# Nanobody substitutions against an ABM domain-containing protein

The target is an ABM domain-containing protein from Rhodobacterales, possibly one domain of it: MSVLERVRFKTIPGTNEAAFLKAAEATSIWAKQQPGFMYRTLVKDGDHWEDLVYWNNEANAKAAGEAFVRAPENAELGAMIAPDTVVMSHLPQMHEAYAKGY

The starting nanobody, numbered sequentially rather than by an antibody scheme, is: EVQLQESGGGLVQAGGSLRLSCAASGRTSSIYLIGWFRQAPGKEREFVAEIIWSSGSTYYADSVKGRFTISRDNAKNTVYLQMNSLKPEDTAVYYCAASLTYYTTAGYWGQGTQVTVSS

All structures and binding changes here are computational predictions, not experimental observations.

## 1. T101N and T104V

Is there any binding penalty from T101N and T104V in the binder's CDR3?

Prediction: Yes, a penalty. In the starting design, Thr101 rests against the target's Val86 and Met88, and Thr104 against its Ile81 and Val86. Asn makes position 101 more polar, while Val removes the hydroxyl at 104. The variant cannot be placed reliably on the target, and either substitution could be responsible. The starting design remains the incumbent, the best so far.

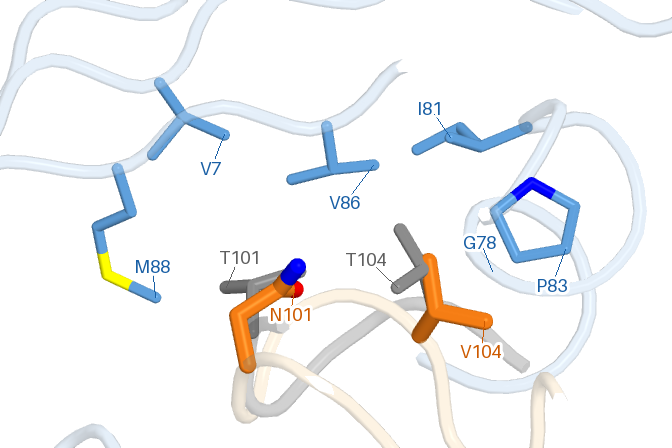
T101N and T104V near target Ile81, Val86 and Met88, with old side chains in gray, new ones in orange and target residues in blue. Each close-up shows one of several predicted models, with close polar atoms joined by dashes; the discussion ignores those that don't recur across predictions.

## 2. T101Y and T104Y

Do T101Y and T104Y damage binding to the target?

Prediction: They do; binding is expected to suffer. Two compact threonines give way to large aromatic rings, and no dependable binding arrangement emerges. The target surface around Ile81, Val86 and Met88 is hydrophobic, but it may lack room for both rings. Neither substitution is kept.

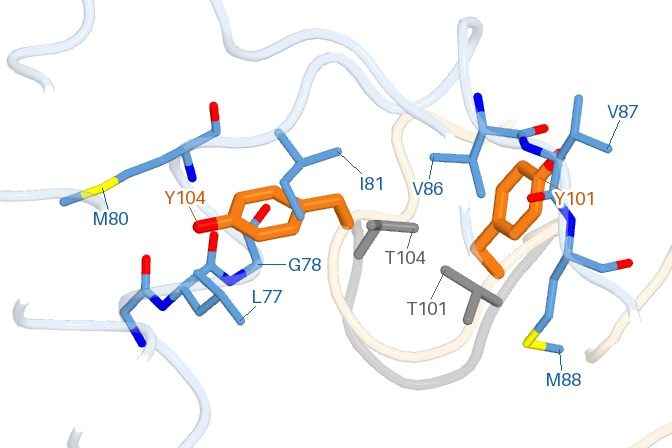
T101Y and T104Y laid onto the earlier pose, near target Ile81, Val86 and Met88.

## 3. I52F and T101N

Where do I52F and T101N belong: stronger binder, weaker binder, or no change?

Prediction: Stronger binder, by a large computed margin. In CDR2, Ile52 touches only the target's Glu66, whereas Phe52 also reaches Val69, plausibly covering more of that helix. Asn101 keeps target Val86 but lets go of Met88.

Elsewhere, binder Tyr32 trades its contact with target Met88 for a hydrogen bond to the Glu66 backbone, and binder Leu33 and Phe47 meet target Val69 and Arg70, respectively. Binder Tyr59 loses its bond to target Glu66, and binder Tyr103 leaves target Phe68. The gain belongs to the pair, and both enter the incumbent.

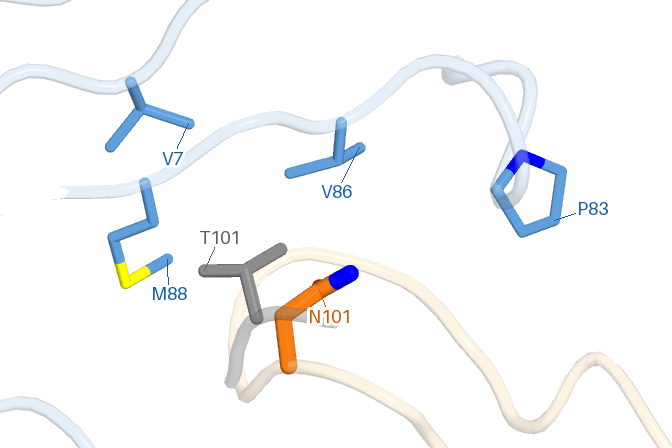
T101N near target Pro83, Val86 and Met88.

## 4. E50W and T104L

Would E50W and T104L likely compromise the binder's hold on the target?

Prediction: Yes, the modelled hold loosens. Glu50 in CDR2 forms a salt bridge with target Arg70, which neutral Trp cannot replace; the new ring only grazes Val69. Leu104 moves to target Val69, leaving the threonine's contacts with Ile81 and Pro83. Binder Phe47 also loses Arg70, and the packing gained by binder Tyr32 and Tyr103 apparently fails to compensate. The incumbent stays.

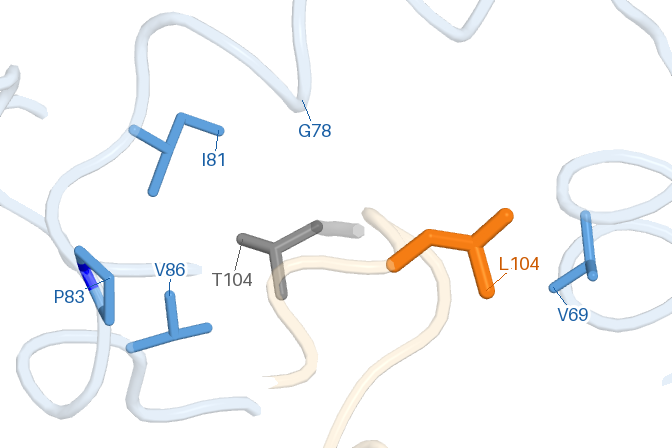
T104L near target Val69, Ile81 and Pro83.

## 5. Y59N and Y102F

Do Y59N and Y102F carry any binding penalty?

Prediction: None; they bring a computed bonus. In CDR2, the smaller Asn59 lies against target Arg70 just as Tyr did. In CDR3, Phe102 gives up the tyrosine's hydrogen bond to target Glu5 but still nestles among Glu5, Gly65, Phe68 and Met88. That bond seems dispensable here, although the contacts do not explain the improvement. Both substitutions are carried forward.

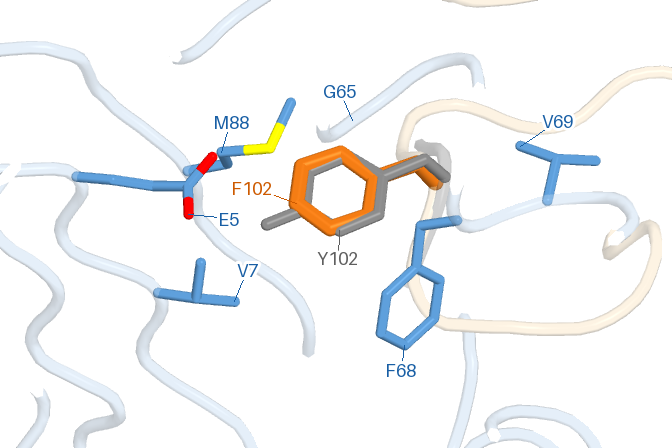
Y102F near target Glu5, Gly65, Phe68 and Met88.

## 6. F52L and Y103F

Is binding to the target damaged by F52L and Y103F?

Prediction: It is; modelled binding suffers badly. Leu52 removes the ring that covers target Glu66 and Val69. Tyr103 in CDR3 sits among the target's Val7, Phe9 and Ile81 and hydrogen-bonds to Asp51, a bond that the Phe side chain cannot make. No reliable pose is found, perhaps because two anchors weaken together. The incumbent is unchanged.

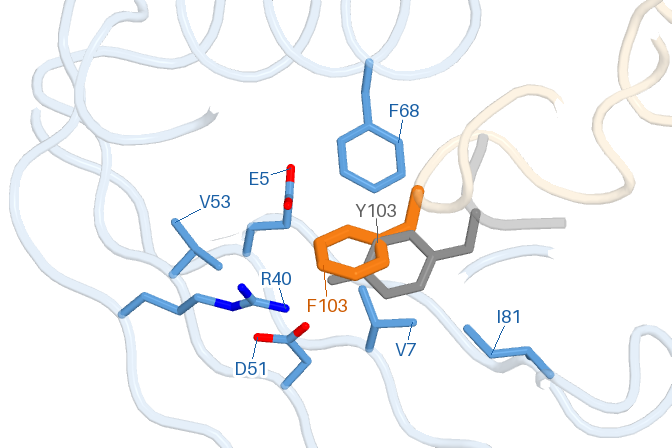
Y103F near target Val7, Asp51, Phe68 and Ile81.

## 7. F102Y and T104I

Do F102Y and T104I give a stronger binder, a weaker binder, or no change?

Prediction: A weaker binder, as computed. Tyr102 restores the hydrogen bond to target Glu5 with the same packing partners. Ile104 keeps target Ile81 and Pro83 and adds Gly78. The contacts therefore offer no explanation, a reminder that touching more of a target need not mean fitting it better. Both substitutions are dropped.

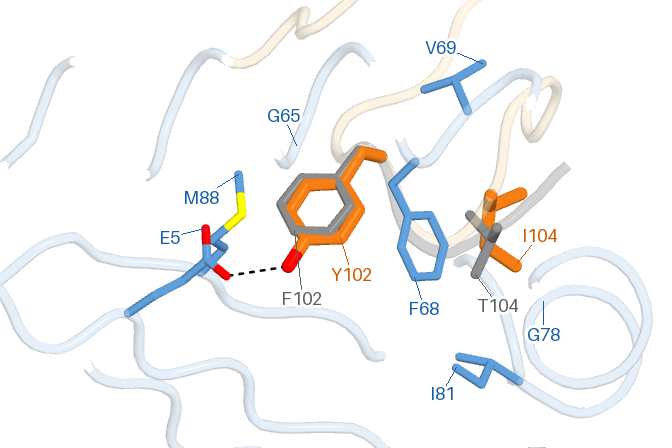
F102Y and T104I near target Glu5, Phe68, Gly78 and Ile81.

## 8. S57A and N101L

Are S57A and N101L likely to compromise the hold on the target?

Prediction: Yes, the expected hold is far weaker. Ala57 removes a CDR2 hydroxyl that hydrogen-bonds to target Glu66. Leu101 puts a hydrocarbon side chain where Asn touches target Val86, which seems a reasonable chemical match, yet the variant has no convincing pose. The lost bond is one possible cause. The incumbent stands.

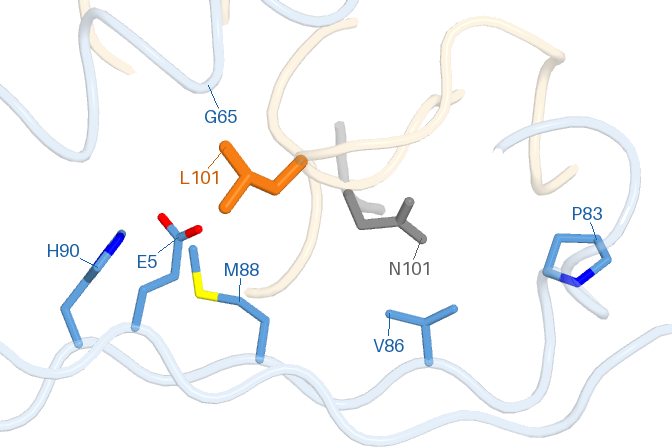
N101L near target Pro83, Val86 and Met88.

## 9. F102H and T105P

Any binding penalty from F102H and T105P?

Prediction: None; the computed effect is a bonus. His102 keeps the phenylalanine's contacts with target Gly65, Phe68 and Met88 and adds a hydrogen bond to Glu5. Its compact, polar ring may suit a site that is part hydrophobic and part acidic.

Thr105 only brushes target Gly78 and Pro83, whereas Pro105 settles against Val69 and may stiffen CDR3. Binder Asn101 also picks up target Met88. The individual contributions are unresolved, and both substitutions join the incumbent.

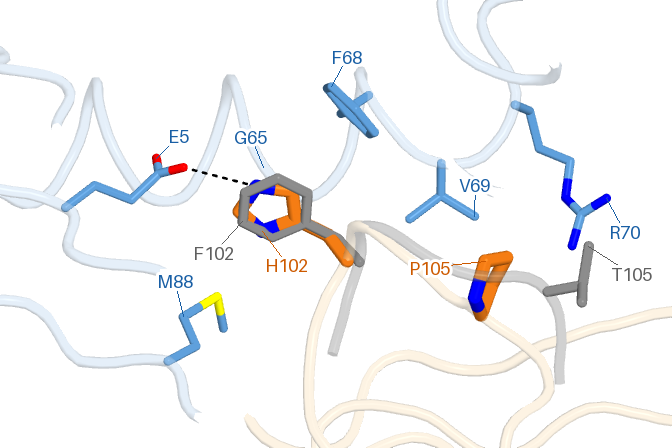
F102H and T105P near target Glu5, Phe68, Val69 and Met88.

## 10. Y32G and S57N

Does combining Y32G with S57N damage binding?

Prediction: It does; computed binding suffers greatly. Tyr32 in CDR1 bonds to the backbone of target Glu66 and leans on Met88, while Gly makes no lasting contact. Asn57 preserves the serine's hydrogen bond to Glu66. The binder shifts, gaining CDR3 contacts with target Glu66, Pro83 and Asp84 while losing others with Val69, Arg70 and Met88. This suggests that the tyrosine helps set the binding orientation. The incumbent stays.

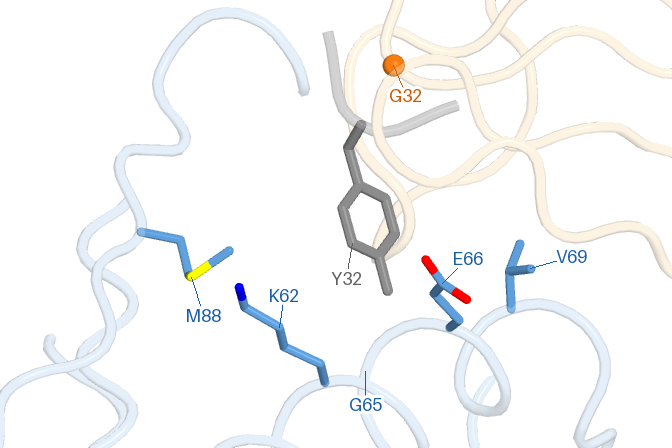
Y32G near target Gly65, Glu66 and Met88.

## 11. E50W and F52G

Which bin fits E50W with F52G: stronger, weaker, or unchanged binding?

Prediction: Much weaker modelled binding. Trp50 removes the charge that pairs with target Arg70, and Gly52 removes the whole side chain covering target Glu66 and Val69. No credible pose results, so the added ring at 50 apparently cannot stand in for the one lost at 52. Neither substitution is retained.

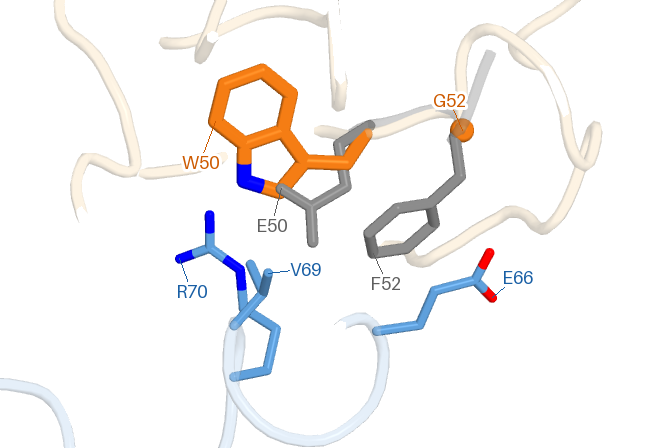
E50W and F52G laid onto the earlier pose, near target Glu66, Val69 and Arg70.

## 12. L33F and N101D

Would L33F and N101D likely loosen the binder's grip?

Prediction: Yes, the modelled grip loosens sharply. Phe33 in CDR1 still touches target Val69, and Asp101 still touches target Val86 and Met88. However, binder Pro105 moves from target Val69 to Gly78, and binder Asn59 loses target Arg70. The larger ring may crowd Val69, or the new negative charge may be costly beside hydrophobic side chains. The incumbent is kept.

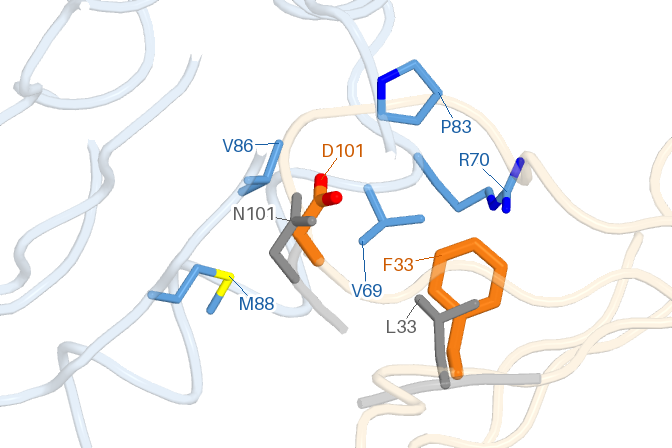
L33F and N101D near target Val69, Val86 and Met88.

## 13. F52Y and S57H

Is there a binding penalty for F52Y and S57H?

Prediction: Yes, a large computed penalty. Tyr52 adds a hydroxyl to the ring lying on target Glu66 and Val69, while His57 replaces the small serine bonded to Glu66. Both new side chains can donate hydrogen bonds, but the variant's placement is uncertain. Space around Glu66 may be too tight for them. Both are discarded.

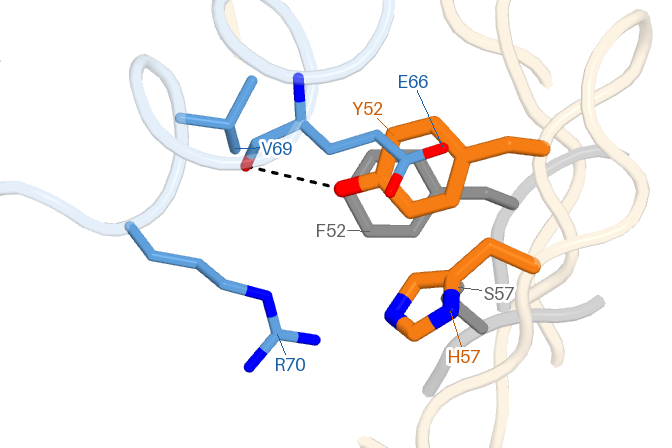
F52Y and S57H near target Glu66, Val69 and Arg70.

## 14. S55R and P105W

Do S55R and P105W harm binding to the target?

Prediction: They do; expected binding falls steeply. In CDR2, Arg55 turns the serine's hydrogen bond with target Glu66 into a salt bridge and also touches Ala63. Trp105 gives up the proline's contact with target Val69 and only skims Arg70 and Pro83. Binder Leu33, His102 and Tyr103 lose their respective links to target Val69, Glu5 and Leu77. The scattered losses probably outweigh the new charge pair, and the incumbent remains.

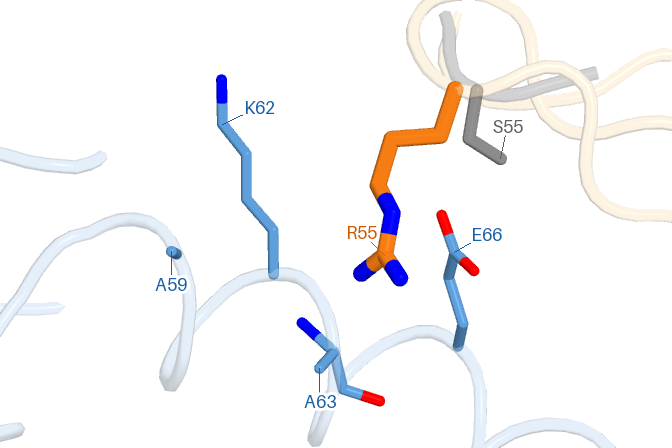
S55R near target Lys62, Ala63 and Glu66.

## 15. N101T and Y103F

How do N101T and Y103F sort: stronger binder, weaker binder, or no change?

Prediction: A far weaker binder, as modelled. Thr101 touches target Val86 and Met88, as Asn does. Phe103 retains all the tyrosine's packing partners and adds target Phe9, but loses the hydrogen bond to Asp51. Binder Pro105 also slides from target Val69 to Gly78 and Ala79. Leaving Asp51 beside a ring with no hydrogen-bond donor is a plausible cost, though Thr101 may contribute. The incumbent holds.

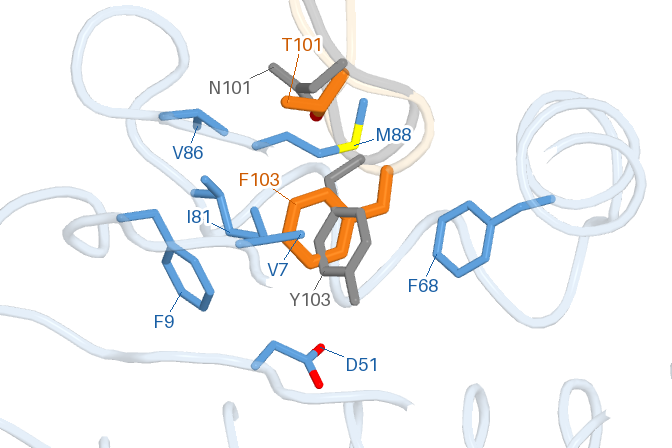
N101T and Y103F near target Phe9, Asp51, Val86 and Met88.

## 16. S57K and Y103A

Would S57K and Y103A likely compromise the hold on the target?

Prediction: Yes, severely so in the model. Ala103 removes both the bond to target Asp51 and the ring lodged among Val7, Phe68, Leu77 and Ile81. Lys57 could in principle pair with target Glu66, but it is much longer than the serine it replaces. No trustworthy pose appears, consistent with an emptied pocket. Neither substitution survives.

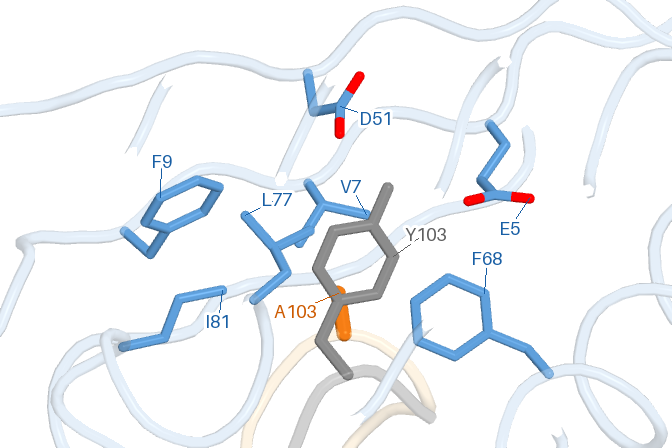
Y103A laid onto the earlier pose, near target Val7, Asp51, Phe68, Leu77 and Ile81.

## 17. F52T and H102Y

Do F52T and H102Y cost any binding?

Prediction: Yes, the computed cost is heavy. Thr52 offers much less surface than Phe to target Glu66 and Val69. Tyr102 replaces the histidine bonded to target Glu5 with a longer ring. The variant finds no dependable pose. Since Tyr102 fits this site in earlier designs, the change at 52 is the likelier cause. The incumbent stays.

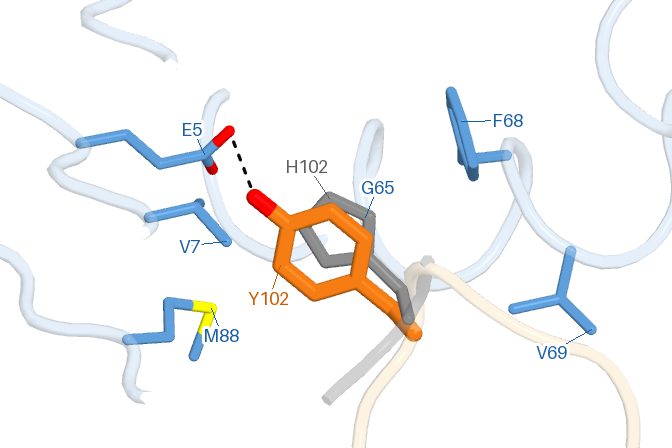
H102Y near target Glu5, Gly65, Phe68 and Met88.

## 18. E50Y and F52M

Is binding impaired by E50Y and F52M?

Prediction: It is; modelled binding suffers considerably. Tyr50 touches target Val69 but gives up the salt bridge to Arg70. Flexible Met52 keeps target Glu66 and loses Val69. Binder Phe47 and Asn59 also part from target Arg70, and binder His102 loses its bond to target Glu5. Glu50 may therefore help hold Arg70 where its neighbours can reach it. Both substitutions are left behind.

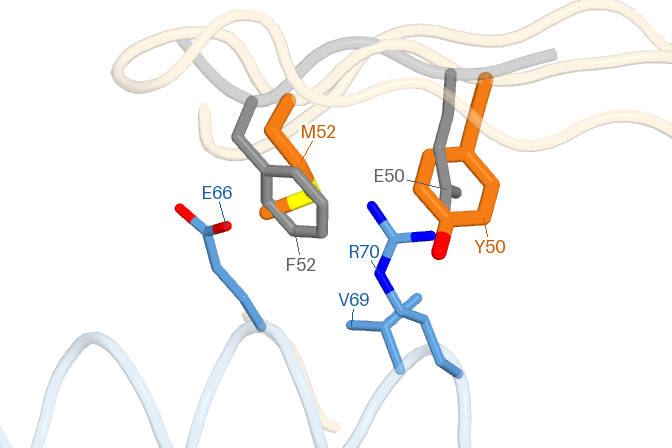
E50Y and F52M near target Glu66, Val69 and Arg70.

## 19. F52W and S57Y

Do F52W and S57Y make the binder stronger, weaker, or no different?

Prediction: Much weaker, by computation. Trp52 enlarges the ring over target Glu66 and Val69, and Tyr57 moves the hydroxyl that bonds to Glu66 much farther from the binder's backbone. The complex cannot be modelled with confidence, possibly because two bulky rings crowd the same stretch of helix. The incumbent is retained.

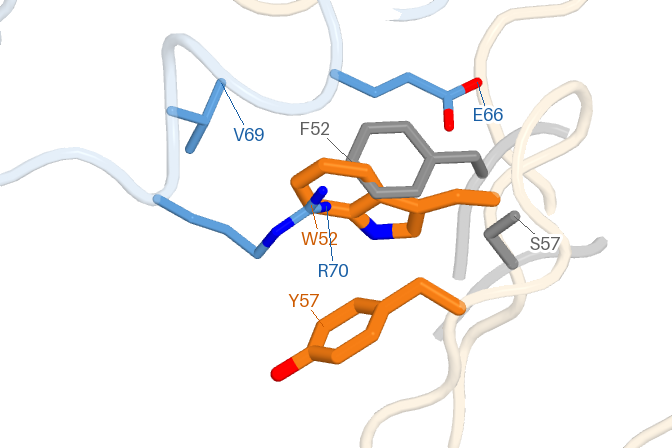
F52W and S57Y near target Glu66, Val69 and Arg70.

## What the predictions favor

The best overall is design 9, which carries I52F, Y59N, T101N, Y102H and T105P. It has a confidently modelled interface and is predicted to bind far better than the starting nanobody.

Its sequence is: EVQLQESGGGLVQAGGSLRLSCAASGRTSSIYLIGWFRQAPGKEREFVAEIFWSSGSTNYADSVKGRFTISRDNAKNTVYLQMNSLKPEDTAVYYCAASLNHYTPAGYWGQGTQVTVSS

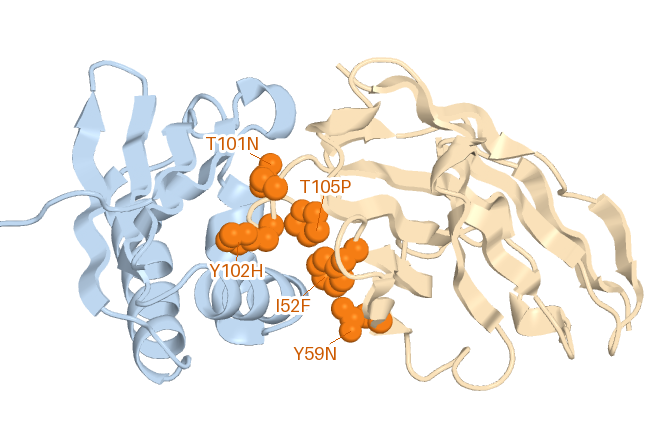
The final complex, with the target in pale blue, the binder in pale orange and the side chains that differ from the start as orange spheres.

Every design changes two positions, so preferences for single residues are inferences. Along the target's helix, the predictions favor small hydrogen-bond donors at binder positions 55 and 57 for Glu66, with Tyr32 bonding to its backbone. They favor hydrophobic cover of target Val69 by binder Leu33, Phe52 and Pro105. Target Arg70 is best served by the negative charge of binder Glu50, supported by Phe47 and Asn59.

In CDR3, the predictions favor rings that combine packing with a polar bond: His102 reaching target Glu5, and Tyr103 reaching target Asp51 from a hydrophobic pocket. Compact, neutral, polar side chains suit the flanks, with binder Asn101 against target Val86 and Met88, and binder Thr104 against target Ile81 and Pro83.

The predictions disfavor designs that replace the binder's Phe52, Ser57 or Thr104, put a ring in place of Glu50, or strip Tyr32 of its side chain or Tyr103 of its hydroxyl. Added bulk or an extra contact is no assurance of better predicted binding, especially when existing contacts are displaced.